# Minibinder design against a Cytophagales glycosyl transferase family 1 domain-containing protein

A phenylalanine on one of the target's helices stands out at this site, with leucines and alanines of the starting binder gathered around it. The target is a glycosyl transferase family 1 domain-containing protein from Cytophagales, and the binder is a 64-residue, three-helix minibinder. All structures and binding effects described here are computed, and none is measured.

Target sequence: MSPFHFIFNNLFRQKNQKEDPQRIVKARKIIGFIGAIDHKLDYTLLEHLVSNFPMLDFHFIGPINDFKQAMMMDKYSNVQFFGNQSTPEIKNLSADFDLAILPYTNHEQLTIHQIKANLIMLSPEISIISSYALKDHFGASLNVVSSPDEFVNAIAEATGITSISLSENLILQQFA

Starting binder: MLRELTDEEIEEMEKTPEGAEILRLMRKAAEHYEAGKLSDEITEEALEDLFEDYERWVKRRRRQ

That phenylalanine is target Phe67, next to Met71. The binder also covers a greasy stretch near the target's N-terminus, including Phe4, Ile7, Phe8 and Phe12. Every change is made in the binder, on the running best, which at first is the starting design.

## Variant 1

Arginine 27, which rests against target Leu11, changes to histidine, and aspartate 40, which grazes target Pro3 and Phe4, to leucine. Relative to the running best, the pair makes a poorer predicted binder. No reliable pose emerges, but histidine may lack the reach of arginine.

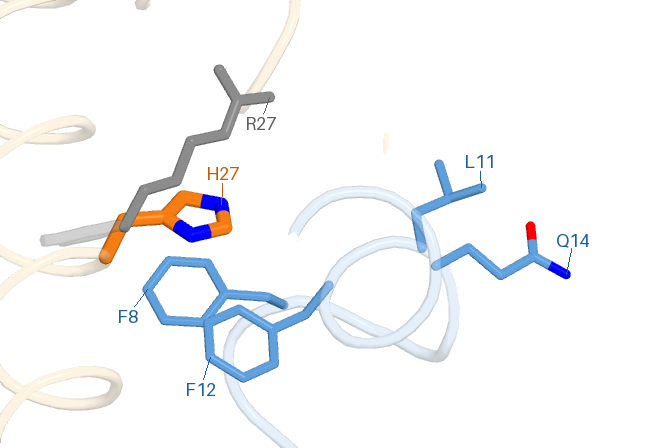
Arginine 27 to histidine, with the old side chain gray, the new one orange, and target Phe8, Leu11, Phe12 and Gln14 blue. The close-ups each come from a single predicted structure, whose polar contacts are dashed; the discussion ignores those that don't recur across predictions.

## Variant 2

Leucine 25 changes to aspartate and lysine 28 to tyrosine. The leucine lies against target Phe67 and Met71, while the lysine touches Met71 and forms a salt bridge with target Asp74. Bearing these substitutions, the binder is expected to bind less strongly. Its placement is uncertain, though a charge on a greasy patch and a lost salt bridge are both plausible costs.

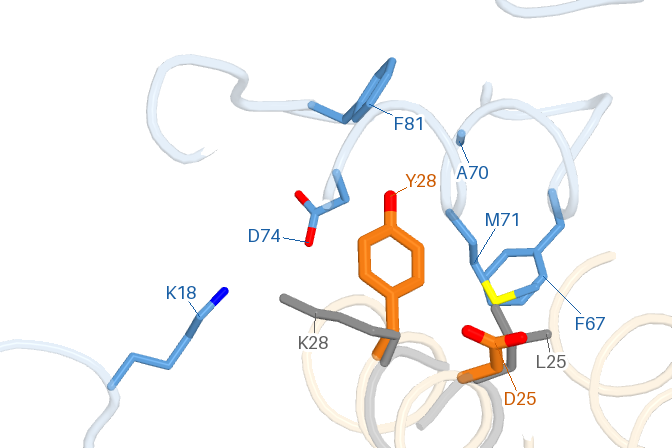
Leucine 25 to aspartate and lysine 28 to tyrosine, near target Phe67, Met71 and Asp74.

## Variant 3

Aspartate 7, which hydrogen-bonds to target Asn10 and pairs with target Arg13, changes to serine. Glutamate 31, at the edge of target Phe12, changes to arginine. Here the changes lower predicted binding. The new contacts are unresolved, but making the binder more positive near target Arg13 could be unfavorable.

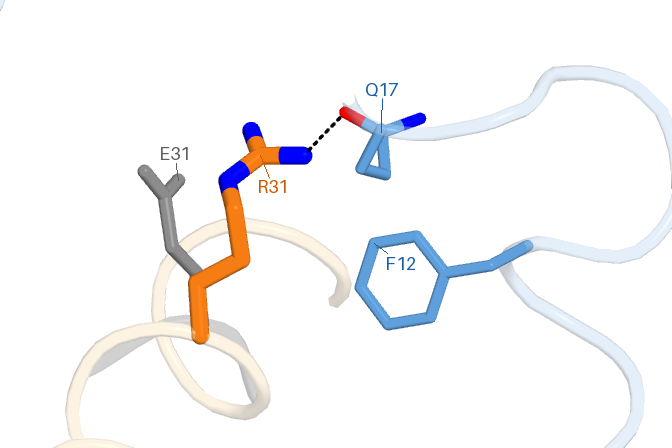
Glutamate 31 to arginine, with target Phe12 and Gln17.

## Variant 4

Leucine 2, lying on target Phe6 and Ile7, changes to methionine, and glutamate 21, which has no consistent target partner, to tyrosine. This variant is predicted to bind worse. Without a dependable pose, the contacts offer no explanation.

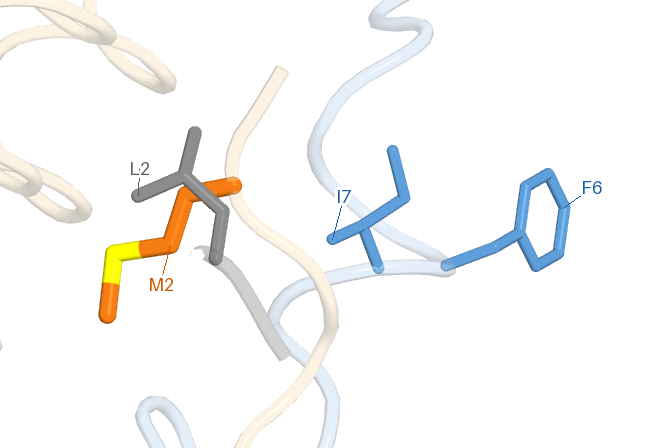
Leucine 2 to methionine, beside target Phe6 and Ile7.

## Variant 5

Aspartate 7, the partner of target Asn10 and Arg13, changes to tryptophan. Tyrosine 33, which covers target Pro3, Phe4 and Phe8, changes to valine. The result is a poorer modelled binder than the running best, with no settled pose. Tryptophan cannot keep the salt bridge, and valine may be too short to reach the target's rings.

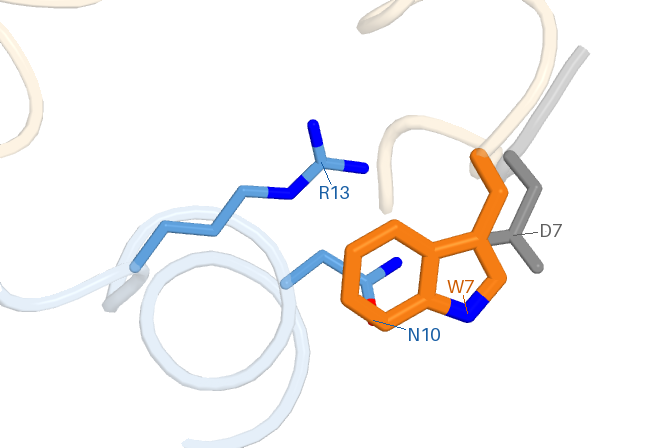
Aspartate 7 to tryptophan, with target Asn10 and Arg13.

## Variant 6

Arginine 27 changes to leucine, tyrosine 33 to glutamate and leucine 47 to histidine. The arginine touches target Leu11, and the other two share target Phe4 and Phe8. With these substitutions, the binder is predicted to bind less strongly. The geometry is unclear, but glutamate and histidine may suit the aromatic patch poorly.

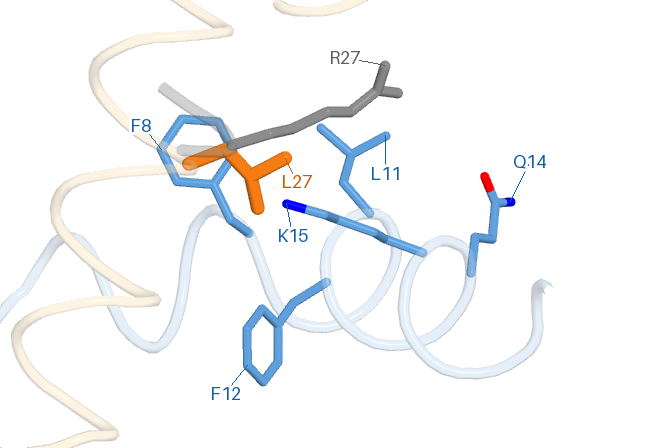
Arginine 27 to leucine, near target Phe8, Leu11 and Phe12.

## Variant 7

Alanine 29, set against target Phe67, changes to methionine, and tyrosine 33, on target Pro3, Phe4 and Phe8, to serine. Here computed binding falls, and the binder cannot be placed reliably. Methionine might crowd Phe67, or serine might leave the N-terminal rings uncovered.

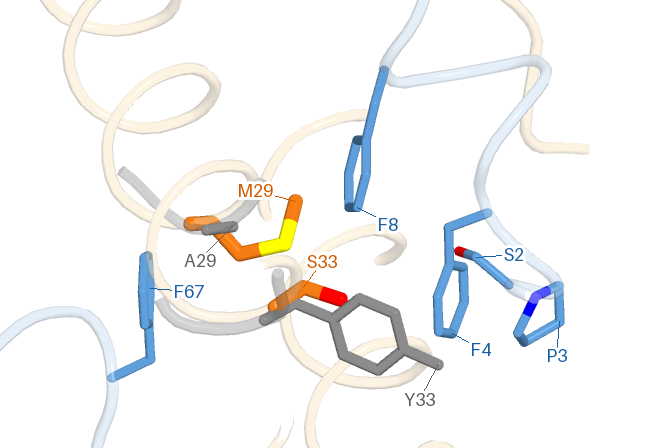
Alanine 29 to methionine and tyrosine 33 to serine, laid onto the earlier design's pose near target Phe4, Phe8 and Phe67.

## Variant 8

Leucine 2, on target Phe6 and Ile7, changes to isoleucine, and alanine 29, on target Phe67, to glutamate. The variant is expected to bind worse. No trustworthy pose is available, although a larger, charged side chain seems a poor match for the face of Phe67.

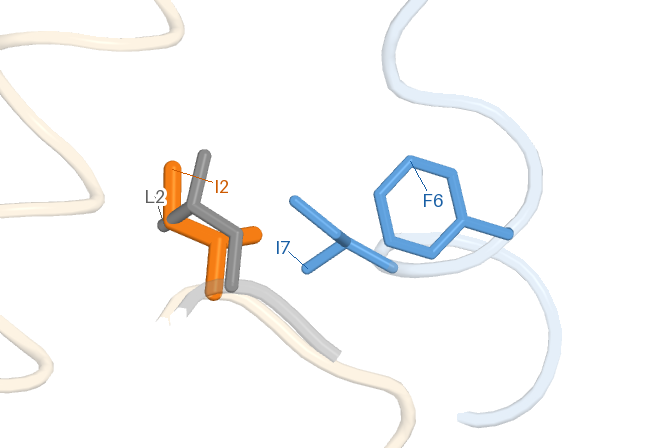
Leucine 2 to isoleucine, laid onto the earlier design's pose beside target Phe6 and Ile7.

## Variant 9

Glutamate 21 changes to aspartate, alanine 30 to leucine and tyrosine 33 to tryptophan. The glutamate has no regular partner, the alanine meets target Phe8 and Phe12, and the tyrosine meets target Pro3, Phe4 and Phe8. Relative to the running best, these changes make a poorer predicted binder. Its contacts are uncertain, but two enlarged side chains may overfill the space around Phe8.

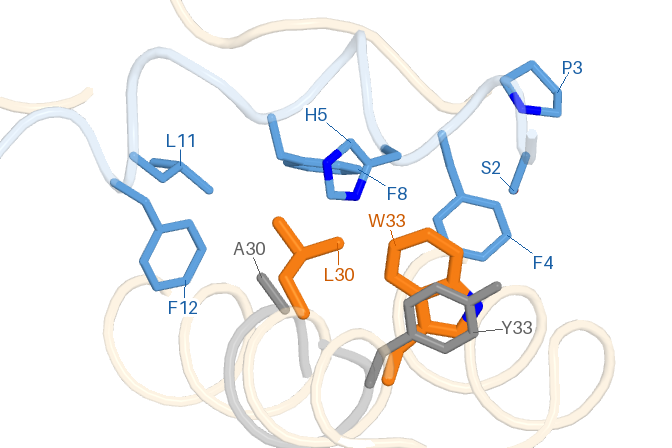
Alanine 30 to leucine and tyrosine 33 to tryptophan, among target Pro3, Phe4, Phe8 and Phe12.

## Variant 10

Leucine 5, whose backbone hydrogen-bonds to target Asn10, changes to isoleucine. Leucine 38, on target Ile64 and Phe67, changes to valine, and aspartate 53, paired with target Lys68, to glutamate. Bearing all three, the binder is modelled to bind less strongly and has no clear pose. Valine may fall short of its hydrophobic partners, though its effect is not isolated. The starting design is still the running best.

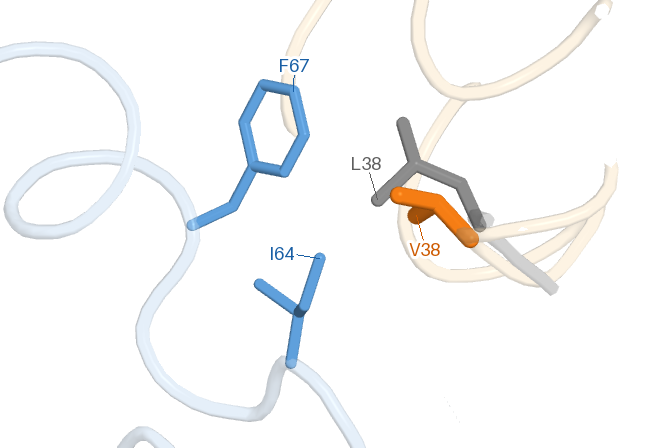
Leucine 38 to valine, with target Ile64 and Phe67.

## Variant 11

Methionine 13, which makes no lasting target contact, changes to leucine, and glutamate 44, against target Phe4, to phenylalanine. Here the changes raise predicted binding, and both are carried forward.

Binder Leu13 likewise has no regular partner, while Phe44 keeps the contact with target Phe4. An aromatic ring probably suits that neighbor better than a carboxylate, which is costly to shield from water, though Leu13 could help through the binder's fold. The gain comes despite binder Asp7 losing its salt bridge to target Arg13.

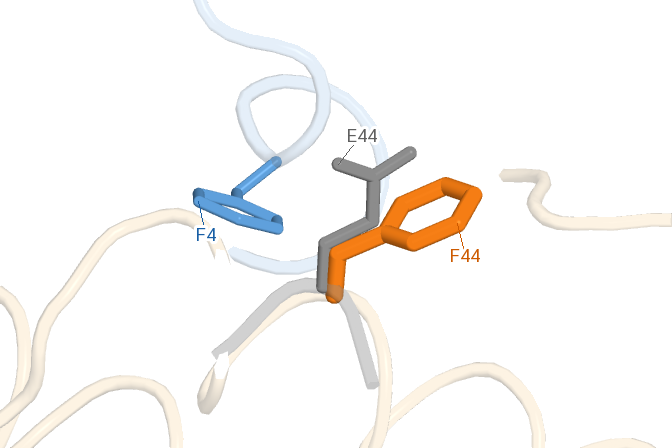
Glutamate 44 to phenylalanine, beside target Phe4.

## Variant 12

Leucine 2, now only brushing target Phe6, changes to phenylalanine, and glutamate 45, with no stable target contact, to arginine. This variant is predicted to bind worse than the new running best. It gives no reliable pose, and the cause remains open.

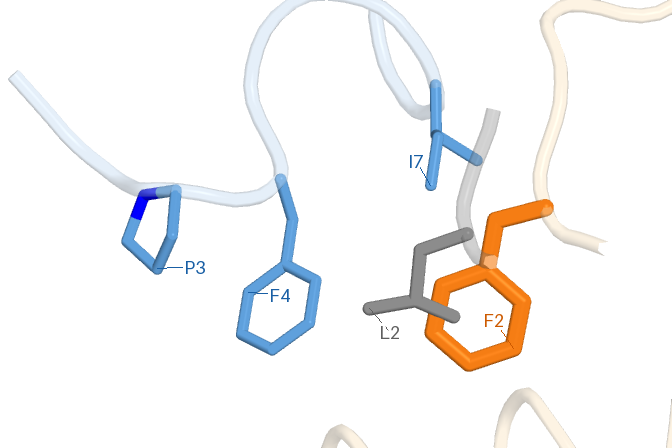
Leucine 2 to phenylalanine, with target Pro3, Phe4 and Ile7.

## Variant 13

Glutamate 31 changes to leucine, leucine 50 to tyrosine and aspartate 53 to glutamate. The first skims target Phe12, the second skims target Phe67 and Lys68, and the third forms a salt bridge with Lys68. Against the running best, this makes a far poorer predicted binder. The pose is unresolved, but added bulk near Phe67 and Lys68 might push the binder's third helix away.

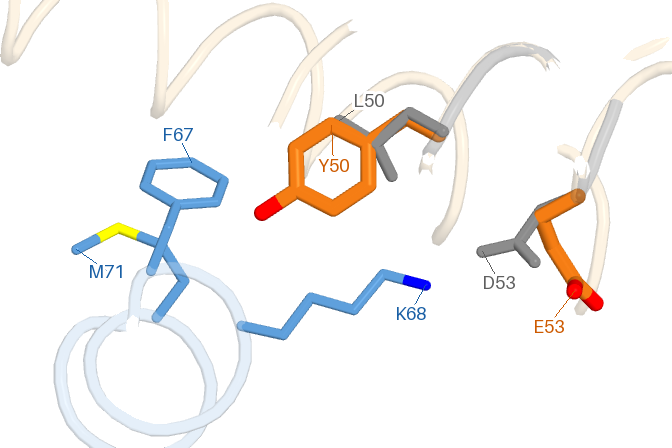
Leucine 50 to tyrosine and aspartate 53 to glutamate, laid onto the earlier design's pose near target Phe67, Lys68 and Met71.

## Variant 14

Leucine 2, in light contact with target Phe6, changes to isoleucine. Arginine 24, which hydrogen-bonds to the backbone of target Met71 and sits near the like charge of target Lys75, changes to asparagine. So substituted, the binder is expected to bind much less strongly. No firm pose shows why, but losing the backbone bond may outweigh any relief from repulsion.

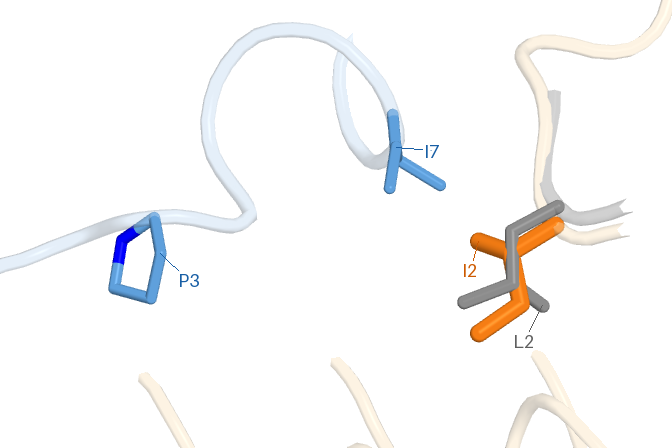
Leucine 2 to isoleucine, near target Pro3 and Ile7.

## Variant 15

Alanine 29, against target Phe67, changes to methionine, and glutamate 31, just reaching target Phe12, to isoleucine. Here computed binding drops sharply, and the binder's position is uncertain. Every variant that enlarges position 29 has fared worse, which suggests a tight fit against Phe67, although each also carries another change.

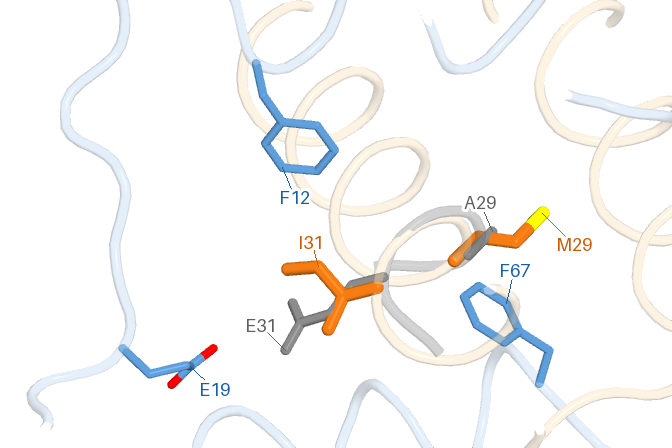
Alanine 29 to methionine and glutamate 31 to isoleucine, with target Phe12, Glu19 and Phe67.

## Variant 16

In the second helix, leucine 25 changes to isoleucine, histidine 32 to tyrosine and tyrosine 33 to lysine. In the running best, the first two touch target Met71 and the third touches target Phe4 and Phe8. The variant is predicted to bind far better and becomes the running best.

Binder Tyr32 nestles among target Ile64, Phe67, Met71 and Phe81 and hydrogen-bonds to target Asp74. Binder Ile25 meets both Phe67 and Met71, and Lys33 stays against target Phe4 and Phe8, presumably through its long hydrocarbon stem. Elsewhere, binder Lys28 gains target Phe67, binder Ile42 moves from target Asn65 to Ile64, and binder Glu34 leaves target Phe8 and Phe12.

Tyrosine plausibly suits position 32 because it offers a ring to the hydrophobic cluster and a hydroxyl to the acid beside it. The three changes arrive together, however, so none can take sole credit.

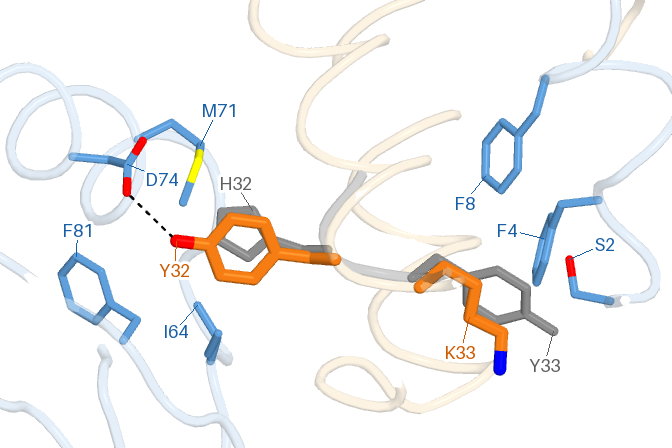
Histidine 32 to tyrosine and tyrosine 33 to lysine, with target Phe4, Phe8, Ile64, Met71, Asp74 and Phe81.

## Variant 17

In the third helix, isoleucine 42, against target Ile64, changes to glutamate, and glutamate 45, still without a regular partner, to arginine. Relative to the running best, the pair makes a better predicted binder, and both changes are kept.

Binder Glu42 lies along target Pro63 and Ile64 and hydrogen-bonds to the Ile64 backbone, while binder Arg45 hydrogen-bonds to target Asn65. These bonds to a target loop seem to outweigh the costs at target Lys68, which loses its salt bridge with binder Asp49 and now has the positive binder Arg56 nearby. Arg45 also appears in the poorer variant 12, so the outcome apparently depends on what accompanies it.

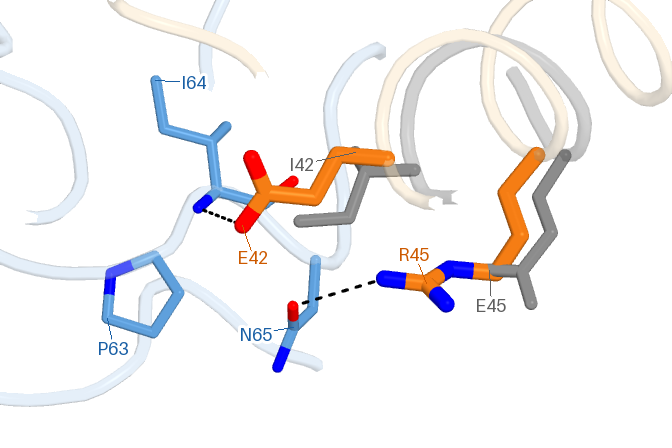
Isoleucine 42 to glutamate and glutamate 45 to arginine, along target Pro63, Ile64 and Asn65.

## Variant 18

Leucine 2, now on target Ile7, changes to methionine. Aspartate 40, on target Phe4, changes to valine, and aspartate 53, paired with target Lys68, to glutamate. Bearing these substitutions, the binder is predicted to bind less strongly, and they are dropped.

Binder Glu53 keeps the salt bridge, but neither Met2 nor Val40 holds a consistent contact. Hydrogen bonds also disappear between binder Glu4 and target Asn9, binder Asp7 and target Asn10, and binder Arg27 and the backbone of target Leu11. A looser hold on the target's N-terminal stretch is the likely cost.

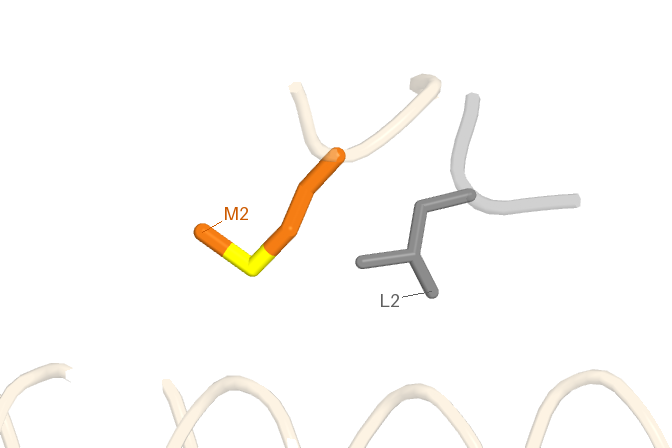
Leucine 2 to methionine, with the old binder laid onto the new pose and no target residue close enough to draw.

## Variant 19

Isoleucine 10 changes to alanine, arginine 27 to lysine and lysine 37 to arginine. The isoleucine touches target Asn10. Arg27 lies on target Leu11 and Phe12 and bonds to the Leu11 backbone, while Lys37 lies on target Phe82 and bonds to the backbone of target Phe81. Here the changes lower modelled binding and are not kept.

Binder Arg37 preserves the lysine's contacts, but Ala10 and Lys27 disengage and the pose shifts. Binder Leu2 loses target Ile7, and binder Glu4 loses target Asn9 and Asn10. The shorter side chains at 10 and 27 probably let the N-terminal stretch slip.

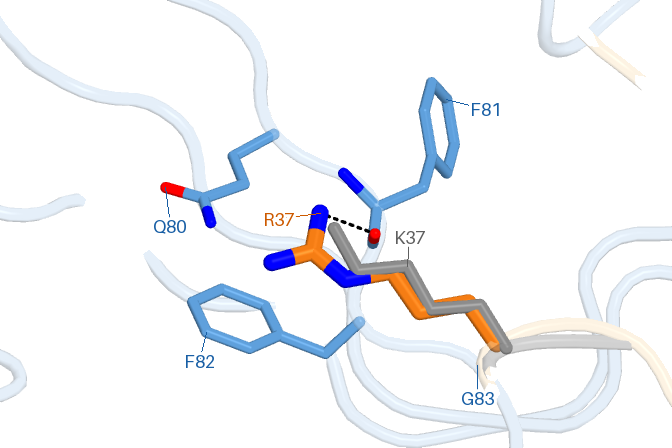
Lysine 37 to arginine, beside target Gln80, Phe81, Phe82 and Gly83.

## The final design

The overall best is variant 17, which has a confidently modelled interface and is predicted to bind far better than the start. It carries Leu13 and Phe44 from variant 11, Ile25, Tyr32 and Lys33 from variant 16, and its own Glu42 and Arg45.

Final binder: MLRELTDEEIEELEKTPEGAEILRIMRKAAEYKEAGKLSDEETFRALEDLFEDYERWVKRRRRQ

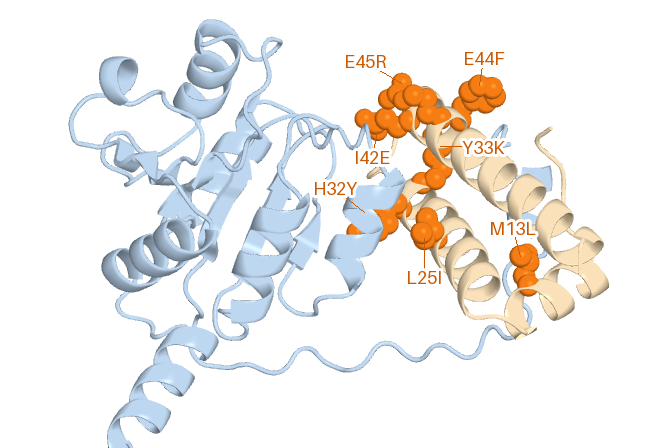
The whole final complex, with the target pale blue, the binder pale orange and the side chains that differ from the start as orange spheres.

## What this target wants

The predictions favor close cover of two hydrophobic patches. Around target Phe67 and Met71, that means aliphatic side chains at binder positions 25 and 38, a small alanine at 29, and a tyrosine at 32 that joins Lys28 in reaching target Asp74. Over target Phe4 and Phe8, it means binder Phe44, Leu47 and a small Ala30. Position 33 need not be aromatic, since lysine serves in the best design.

Around the patches, the predictions favor polar side chains long enough to reach the target backbone, as binder Arg24, Arg27, Lys37 and Glu42 do. Binder Arg45 at target Asn65 and an acid at 53 facing target Lys68 add to this rim.

They disfavor variants that enlarge binder positions 29, 30 or 50, put acids at 25, 29 or 33, shorten Arg24 or Arg27, or replace Leu2 or Ile10 along the target's N-terminal stretch. Because every variant combines changes, each of these single-position preferences remains an inference.